Mutating a nanobody against a helix-turn-helix protein

The target is a helix-turn-helix domain-containing protein from Selenomonas ruminantium.

Target sequence: MAEIRFFYKRQVFHPLSPHGQALWHYLMWRANEVFWQLPLRLSVPEIAGATHMSAAMVKKARTELEKSGYILTENYGGSRPAGYVLMSCITPGKPLEIKPKIADKTTQ

Starting nanobody, numbered sequentially rather than by an antibody scheme: QVQLQESGGGLVQPGGSLRLSCAASGSTSIPKYFGWYRQPPGKQREWVATITSNYSENYADSVKGRFAISRDNAKNTVYLQMNDLKPEDTAVYYCNAFGRGTLSWGQGTQVTVSS

The predicted pose of the binder on its target:
């Protein structure tokens, strides 16, 4: 909830394209589905199918998000799924990632 | 797989300085980012600083102006220079790296700031 709220605060003065916004929401949803075990490994065809964007538009949106500081990406060439790490909208420059389970509990 | 090893921790007096190192091995590619995190006694791990492959640096507010992150790509190593250390900086410090399709963590190095 807080990340989404700060995402929209940034849109007021520095709006992303509709495709950039769609991609960001999709990546947030996928990160939550894997319990924030980053990086996400997603192919362009998979994203294109889920978001109803062309492959070209997915790549353009991805470049926009990375240039604007919302994600870091790593491409591995060919048809291999790219790696995605999401960046906090609340704390600029902080990667969004799950804390290790030991950080949630003291020693038994 | 990228393997990370921290070093440089120890005991230091308040106001002192310490430099942590984290060497990445098992890969020749440069990680997309290196990060430093810390886990104070009895608390959850918290973010400290990040440096990207294009040398963009970001810091948690609690360490801005006192800590400096840097990287040496020839040695595939990230550093954390810690100045004006305070008892609140006592923690196990961990590095991580995003590269080669993984997010890798080191095992940690203890920093204790105590008179």
């Amino acid at each position: 909830m807080a990340e989404i709220r700060f995402f929209y605060k940034r849109q007021v003065f520095h709006p992303l394209s509709p495709h950039g916004q769609a991609l960001w929401h999709y990546l947030m949803w996928r990160a939550n589905e894997v319990f924030w075990q980053l990086p996400l490994r997603l192919s362009v065809p998979e994203i294109a199918g889920a978001t109803h964007m062309s492959a070209a538009m997915v790549k353009k949106a991805r470049t926009e998000l990375e240039k604007s500081g919302y994600i870091l990406t790593e491409n591995y060439g060919g048809s291999r799924p790219a790696g995605y790490v999401l960046m906090s909208c609340i704390t600029p420059g902080k990667p969004l990632e799950i804390k290790p389970k030991i950080a949630d509990k003291t020693t038994q | 797989q990228v393997q990370l090893q921290e070093s440089g921790g120890g005991l230091v007096q308040p106001g002192g300085s310490l430099r942590l190192s984290c060497a990445a091995s098992g890969s020749t590619s440069i990680p997309k980012y290196f990060g430093w995190y810390r886990q104070p006694p009895g608390k959850q791990r918290e973010w400290v600083a990040t440096i990207t492959s294009n040398y963009s640096e970001n810091y948690a507010d609690s360490v801005k102006g006192r800590f400096a992150i840097s990287r040496d790509n020839a040695k595939n190593t990230v550093y954390l220079q810690m100045n004006d250390l305070k008892p609140e900086d006592t923690a196990v410090y961990y590095c991580n790296a995003f590269g080669r399709g993984t997010l890798s963590w080191g095992q940690g190095t203890q920093v204790t700031v105590s008179s």

All structures and binding changes here are computed by a model, not measured.

1. Problem: The binder's Asn58 (CDR2) rests on target Gly93, and its Leu103 (CDR3) on target Leu38 and Pro39. Does N58S/L103M leave predicted binding unchanged? Solution: Yes, roughly, and the starting design remains the reference. Ser58 keeps the Gly93 contact, while Met103 moves to target Ile98, perhaps trading one hydrophobic contact for another. Binder Tyr37 loses its hydrogen bond to target Glu97.

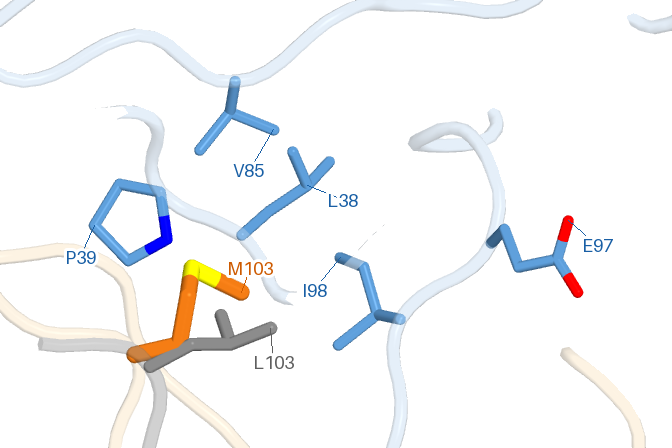
L103M near target Leu38, Pro39 and Ile98, with the old side chain gray, the new one orange and the target blue. Here and below, any dashes link polar atoms that lie close in one sampled model; the text goes by what most predictions agree on, which may be fewer bonds.

2. Problem: In CDR2, Thr50 hydrogen-bonds to the target's Gly93 backbone and packs against its Pro95, while Asn58 lies on Gly93. What's the likely effect of T50N/N58M? Solution: A predicted loss in binding, so the reference stands. Met58 adds target Pro92, but Asn50 only packs on Gly93. Binder Tyr33 now bonds to that backbone, and Tyr37 releases target Glu97. Threonine's methyl group may suit the proline ring better than an amide does.

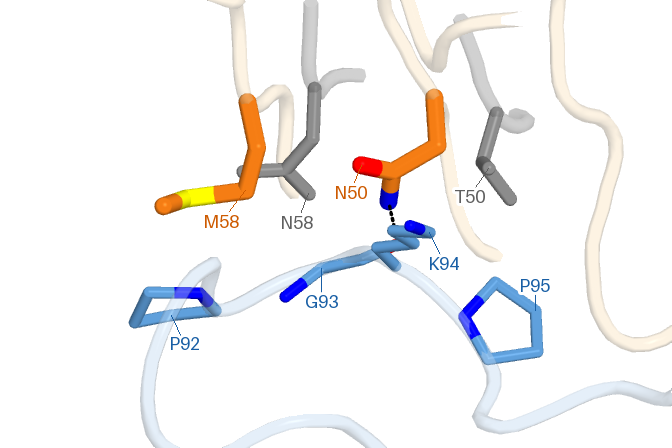
T50N/N58M beside target Pro92, Gly93 and Pro95.

3. Problem: In CDR3, Phe98 packs against target Pro39, Leu72, Glu74, Gly83 and Val85, Gly99 grazes Glu74, and Leu103 covers Leu38 and Pro39. What is the verdict on F98W/G99D/L103E? Solution: Severely detrimental, as modelled, and discarded. No reliable pose emerges. Tryptophan may overfill the site, while the new acids would face an acidic residue and a hydrophobic patch.

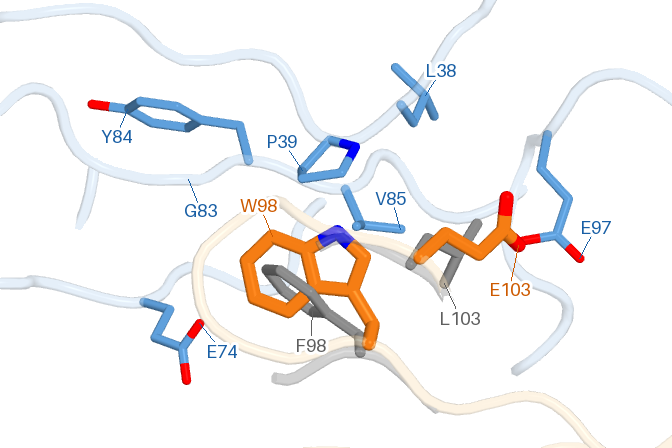
F98W and L103E, laid onto the reference pose, near target Leu38, Pro39, Glu74 and Val85.

4. Problem: The CDR3 backbone hydrogen-bonds to target Glu74 at Arg100, and to Glu74 and Tyr76 at Gly101. Should R100L/G101D be prioritized for making? Solution: No, predicted binding falls, and the reference stays. The pose shifts: Leu100 bonds to Tyr76 instead, Asp101 hardly reaches it, and binder Tyr37 leaves target Glu97. Glycine's flexibility may be what lets this loop align its backbone with the target.

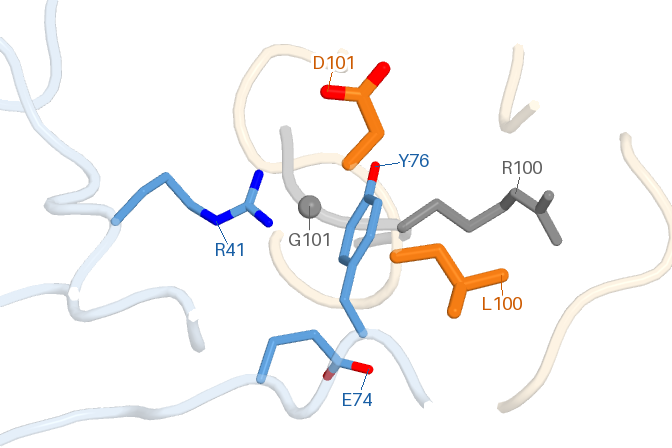
R100L/G101D near target Arg41, Glu74 and Tyr76.

5. Problem: Binder Arg100 makes its backbone bond to target Glu74, and binder Thr102 brushes target Pro39. Does predicted binding survive R100N/T102Q intact? Solution: Yes, and it improves, making this mutant the reference. Asn100 keeps the backbone bond and Gln102 still only brushes Pro39, so the contacts do not explain the gain.

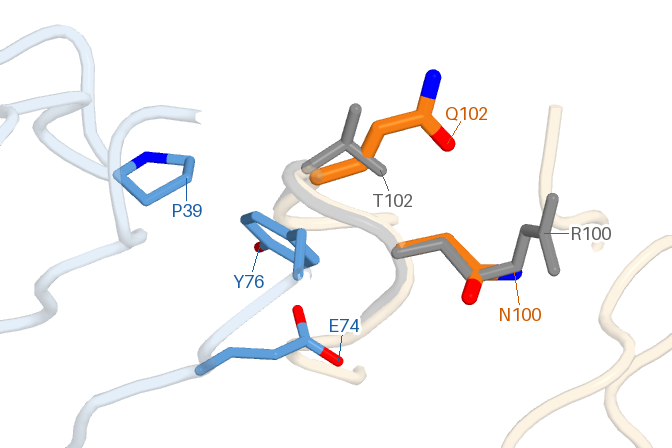
R100N/T102Q near target Pro39, Glu74 and Tyr76.

6. Problem: Thr52 in CDR2 has no lasting contact, while binder Leu103 now sits on target Leu38, Pro39 and Val85. Would T52R/L103I bind more weakly than the reference, or more strongly? Solution: More strongly, by prediction, and both mutations carry forward. Arg52 just reaches target Gly69 and Leu72, and Ile103 keeps leucine's partners. Longer reach at 52 or a snugger branched shape at 103 could be responsible.

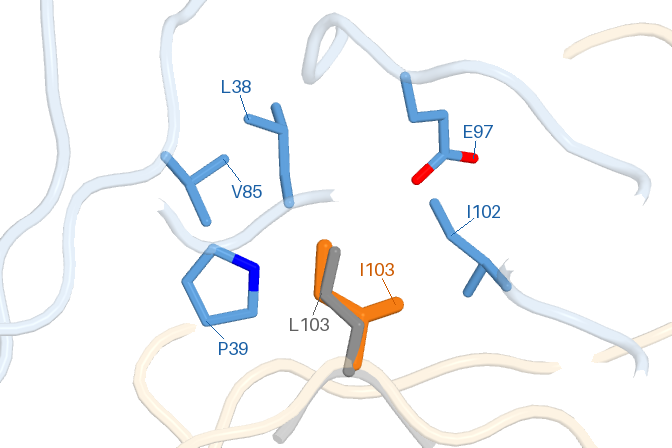
L103I against target Leu38, Pro39 and Val85.

7. Problem: Binder Asn58 now packs on target Pro92 and Gly93, and Asn96 in CDR3 lightly touches target Glu97. Does N58M/N96D leave predicted binding unchanged? Solution: No, it goes down, and neither mutation is kept. Met58 holds the same partners, but Asp96 makes no stable contact and binder Trp47 loses Gly93. Repulsion between the new carboxylate and Glu97 is a plausible cause.

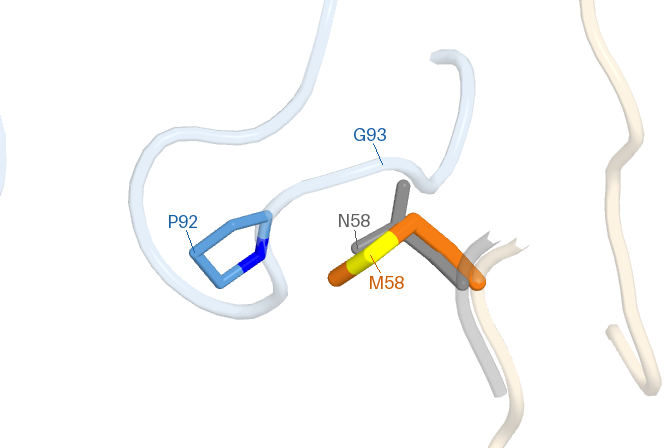
N58M beside target Pro92 and Gly93.

8. Problem: Tyr33 in CDR1 lies against target Leu72 and Pro95, and binder Phe98 against target Pro39, Leu72, Glu74 and Val85. What's the likely effect of Y33K/F98Y? Solution: A large predicted loss, leaving the reference in place. The model finds no convincing pose. Lysine replaces a flat ring with a flexible, charged chain, and tyrosine adds a hydroxyl. Either could disturb this mostly nonpolar surface.

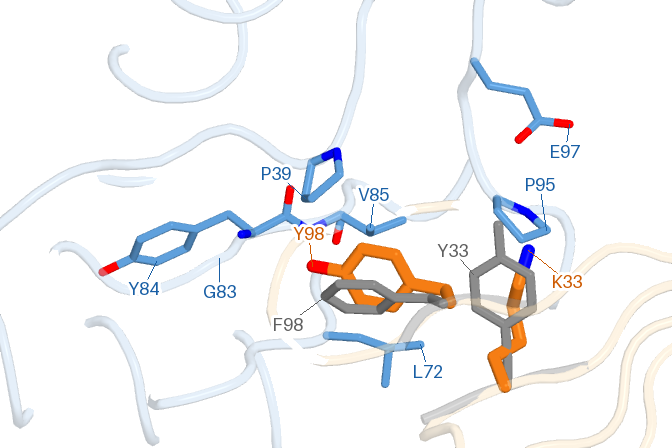
Y33K/F98Y, laid onto the reference pose, near target Pro39, Leu72, Val85 and Pro95.

9. Problem: Binder Arg52 skims target Gly69 and Leu72, and binder Ile103 packs on target Leu38, Pro39 and Val85. What is the verdict on R52K/I103L? Solution: Detrimental in the prediction, so Arg52 and Ile103 stay. Lys52 packs on Leu72 and Leu103 keeps the same partners, which leaves the loss unexplained. The result agrees with mutant 6, but again cannot separate the two positions.

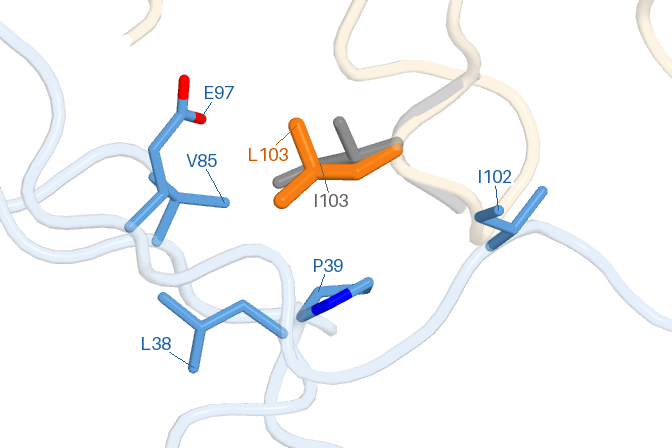
I103L against target Leu38, Pro39 and Val85.

10. Problem: In the binder, Ser56 (CDR2) makes no steady contact, Asn58 rests on target Pro92 and Gly93, and Gly99 grazes target Glu74. Should S56R/N58F/G99V be prioritized? Solution: Yes, predicted binding rises, and this becomes the reference. The new residues keep much the same contacts, but binder Tyr33 gains packing on target Val85 and Glu97 and a hydrogen bond to Glu97. Binder Lys32 loses its salt bridge to target Glu66, and Trp47 leaves Gly93. A flat ring may suit the exposed proline-glycine loop, though no single mutation can take the credit.

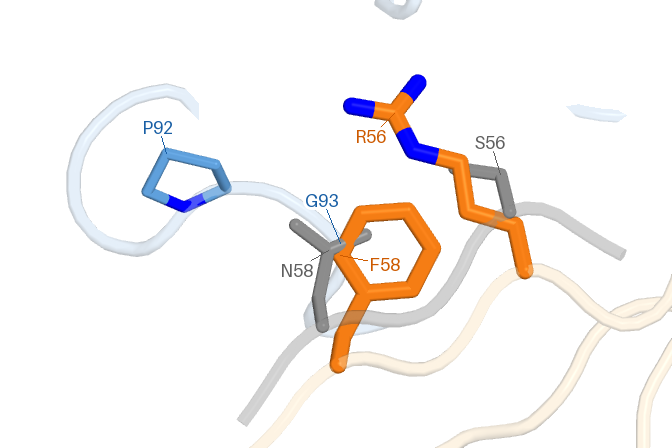
S56R and N58F, with target Pro92 and Gly93.

11. Problem: Binder Arg52 now packs on target Leu72, Asn96 hydrogen-bonds to target Glu97, and the Gly101 backbone bonds to target Glu74 and Tyr76. Does predicted binding survive R52Y/N96G/G101R intact? Solution: No, it weakens sharply, and the mutant is dropped. Tyr52 adds target Met87 and Gly93, and Arg101 adds Pro81 and Ala82. However, Gly96 loses Glu97, and Arg101 sits near the target's Arg41 and Arg80. Like-charge repulsion and the missing hydrogen bond may outweigh the extra packing.

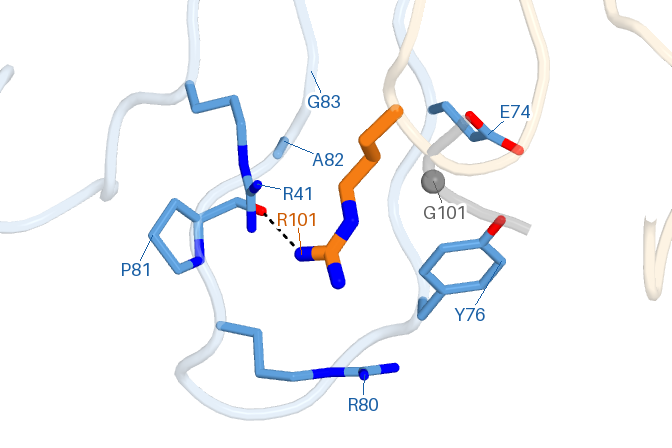
G101R among target Arg41, Glu74, Tyr76 and Arg80.

12. Problem: Binder Arg52 leans on target Leu72, and binder Phe58 covers target Pro92 and Gly93. Would R52I/F58L bind more weakly or more strongly? Solution: Much more weakly, the model predicts, so the reference holds. Ile52 keeps Leu72, but Leu58 loses Pro92, and the binder's framework residues Tyr37 and Arg45 slip off target Ile98. The Lys32 salt bridge returns. Leucine may cover the loop less well than a ring.

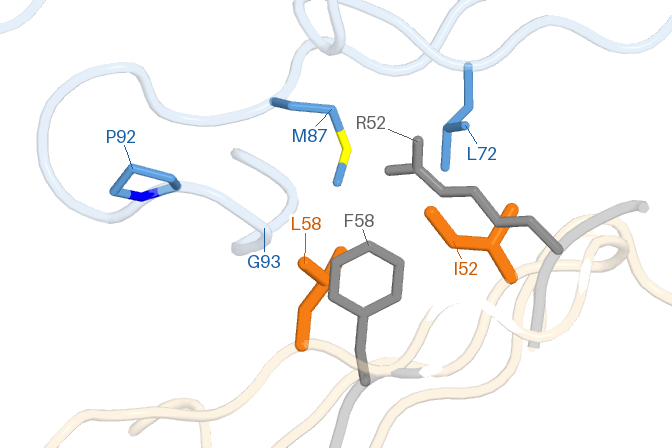
R52I/F58L near target Leu72, Pro92 and Gly93.

13. Problem: Binder Phe98 packs on target Pro39, Thr73, Glu74 and Val85, while the backbone of Asn100 bonds to target Glu74, and that of Gly101 to Glu74 and Tyr76. Does F98M/N100G/G101R leave predicted binding unchanged? Solution: No, it drops steeply, and nothing carries forward. Met98 retains only Pro39 and Val85, and the backbone bonds to Glu74 vanish. Arg101 finds other partners but again approaches target Arg80. CDR3 appears to lose both packing and alignment.

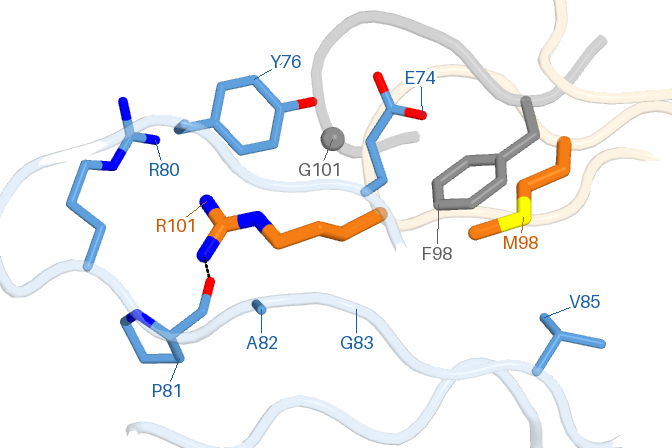
F98M and G101R near target Glu74, Tyr76, Arg80 and Val85.

14. Problem: Binder Tyr33 packs on target Leu72, Val85, Pro95 and Glu97 and hydrogen-bonds to Glu97. Binder Arg52 touches Leu72, and Phe98 spans target Pro39, Thr73, Glu74 and Val85. What's the likely effect of Y33V/R52H/F98L? Solution: A large predicted loss, so the reference stays. Val33 and His52 touch only Leu72, Leu98 only Pro39, and binder Tyr37 lets go of Glu97. The smaller aliphatic side chains probably cannot span the surface the rings covered.

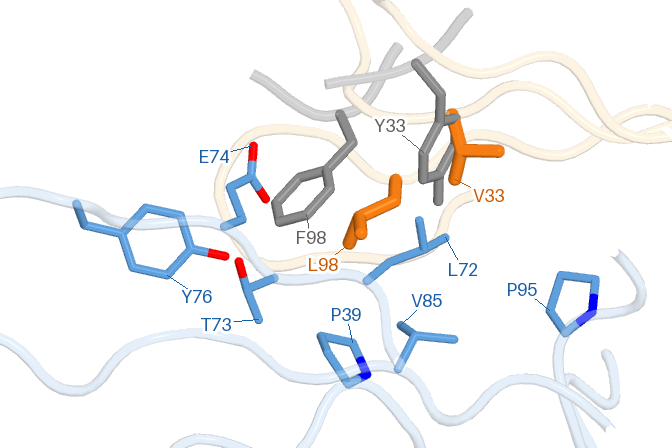
Y33V and F98L near target Pro39, Leu72, Val85 and Pro95.

15. Problem: Binder Tyr33 bridges target Leu72, Val85, Pro95 and Glu97, and binder Phe58 lies over target Pro92 and Gly93. What is the verdict on Y33W/F58L? Solution: Strongly detrimental, as computed, and not adopted. No dependable pose is found. Tryptophan is bulkier and lacks tyrosine's hydroxyl, but Leu58 also appears in mutant 12, so the blame may be shared.

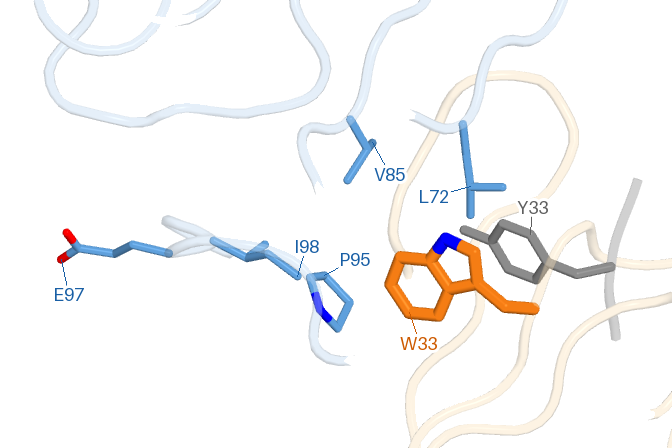
Y33W near target Leu72, Val85, Pro95 and Glu97.

16. Problem: Binder Phe58 covers target Pro92 and Gly93, Phe98 sits among target Pro39, Thr73, Glu74 and Val85, and Ile103 meets target Leu38, Pro39 and Glu97. Should F58H/F98I/I103T be prioritized? Solution: No, predicted binding falls far below the reference, which stays. The pose is too uncertain to read. Each replacement is smaller or more polar, plausibly thinning the hydrophobic packing at several sites at once.

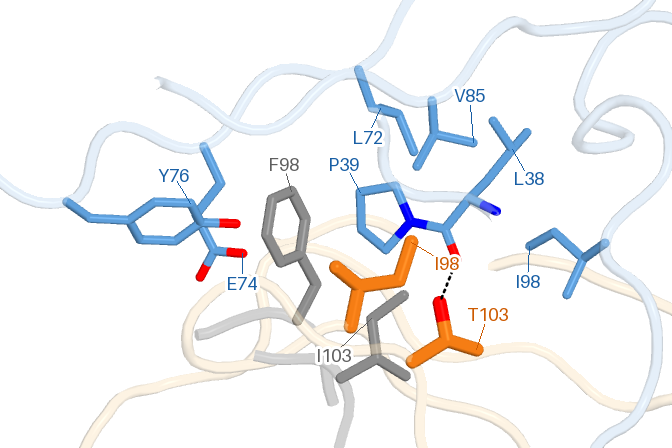
F98I and I103T near target Leu38, Pro39, Glu74 and Val85.

17. Problem: Binder Phe98 contacts target Pro39, Thr73, Glu74 and Val85, and the Asn100 backbone bonds to Glu74. Does predicted binding survive F98Y/N100Y intact? Solution: No, it weakens greatly, and the mutant is set aside. Tyr100 keeps the backbone bond, but Tyr98 loses Thr73 and Glu74, and binder Trp47 leaves target Pro95. Together with mutant 8, this suggests that the site at 98 accommodates a hydroxyl poorly.

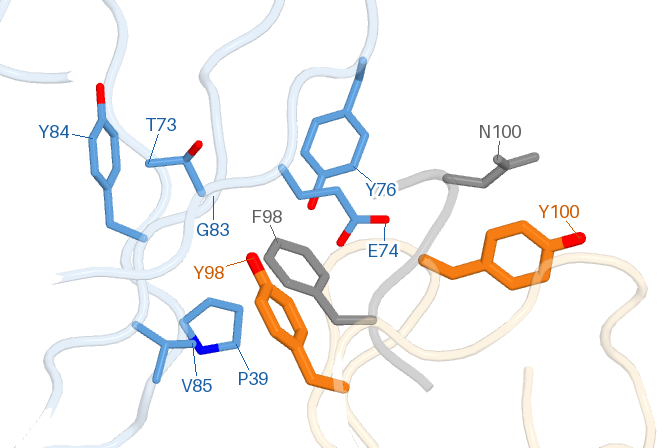
F98Y/N100Y near target Pro39, Thr73, Glu74 and Val85.

18. Problem: Ser29 in CDR1 grazes target Glu74, and binder Phe58 packs on target Pro92 and Gly93. Would S29Y/F58G bind more weakly or more strongly? Solution: Far more weakly, by prediction, and the reference is kept. Tyr29 still only grazes Glu74, while Gly58 scarcely meets the loop. Binder Trp47 and Thr50 pick up Gly93 and the Lys32 salt bridge returns, but the framework loses target Ile98. Removing the ring is the likelier cause.

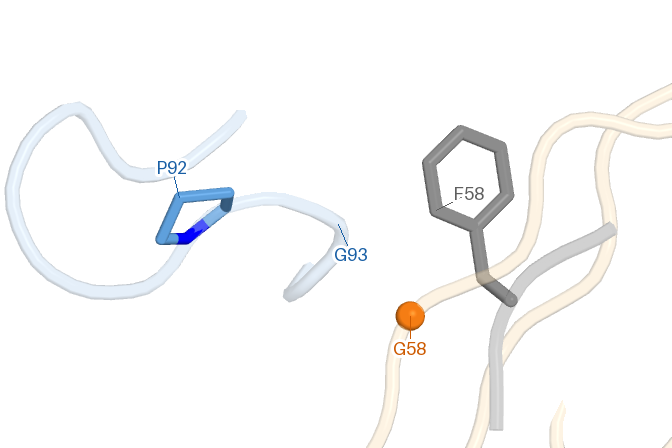
F58G beside target Pro92 and Gly93.

The best design is mutant 10, carrying T52R/S56R/N58F/G99V/R100N/T102Q/L103I. It is predicted to bind far better than the start, with a confidently modelled interface.

Final sequence: QVQLQESGGGLVQPGGSLRLSCAASGSTSIPKYFGWYRQPPGKQREWVATIRSNYREFYADSVKGRFAISRDNAKNTVYLQMNDLKPEDTAVYYCNAFVNGQISWGQGTQVTVSS

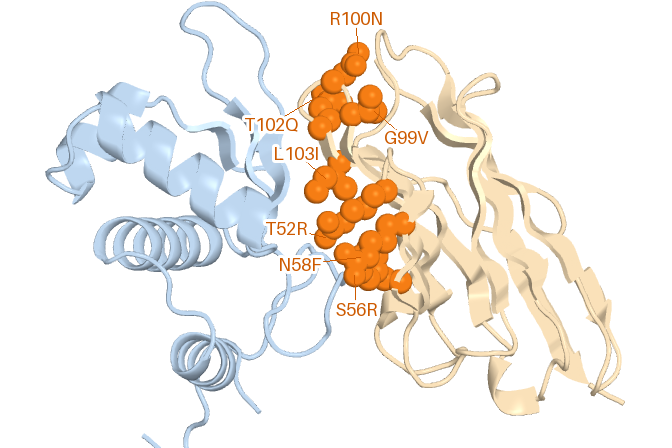
The final complex, with the target pale blue, the binder pale orange and the side chains that differ from the start as orange spheres.

The predictions favor a binder that lays rings across this target: Tyr33 over target Leu72, Val85 and Pro95, Phe98 between target Pro39, Glu74 and Val85, and Phe58 on target Pro92 and Gly93. They also favor a hydrophobic residue such as Ile103 against target Leu38 and Pro39, and Arg52 beside target Leu72. Target Glu97 accepts hydrogen bonds from binder Tyr33, Tyr37 and Asn96, while target Glu74 and Tyr76 meet the CDR3 backbone at Asn100 and Gly101. The binder's Thr50 and framework residues Arg45, Trp47 and Trp105 complete the packing along target residues 91 to 98.

The predictions disfavor replacing those rings, even with similar ones, putting acids at binder positions 96 or 103, and swapping Gly101 for a charged residue. The salt bridge from binder Lys32 to target Glu66 appears dispensable. Because every mutant combines several changes, these preferences are inferences from recurring patterns.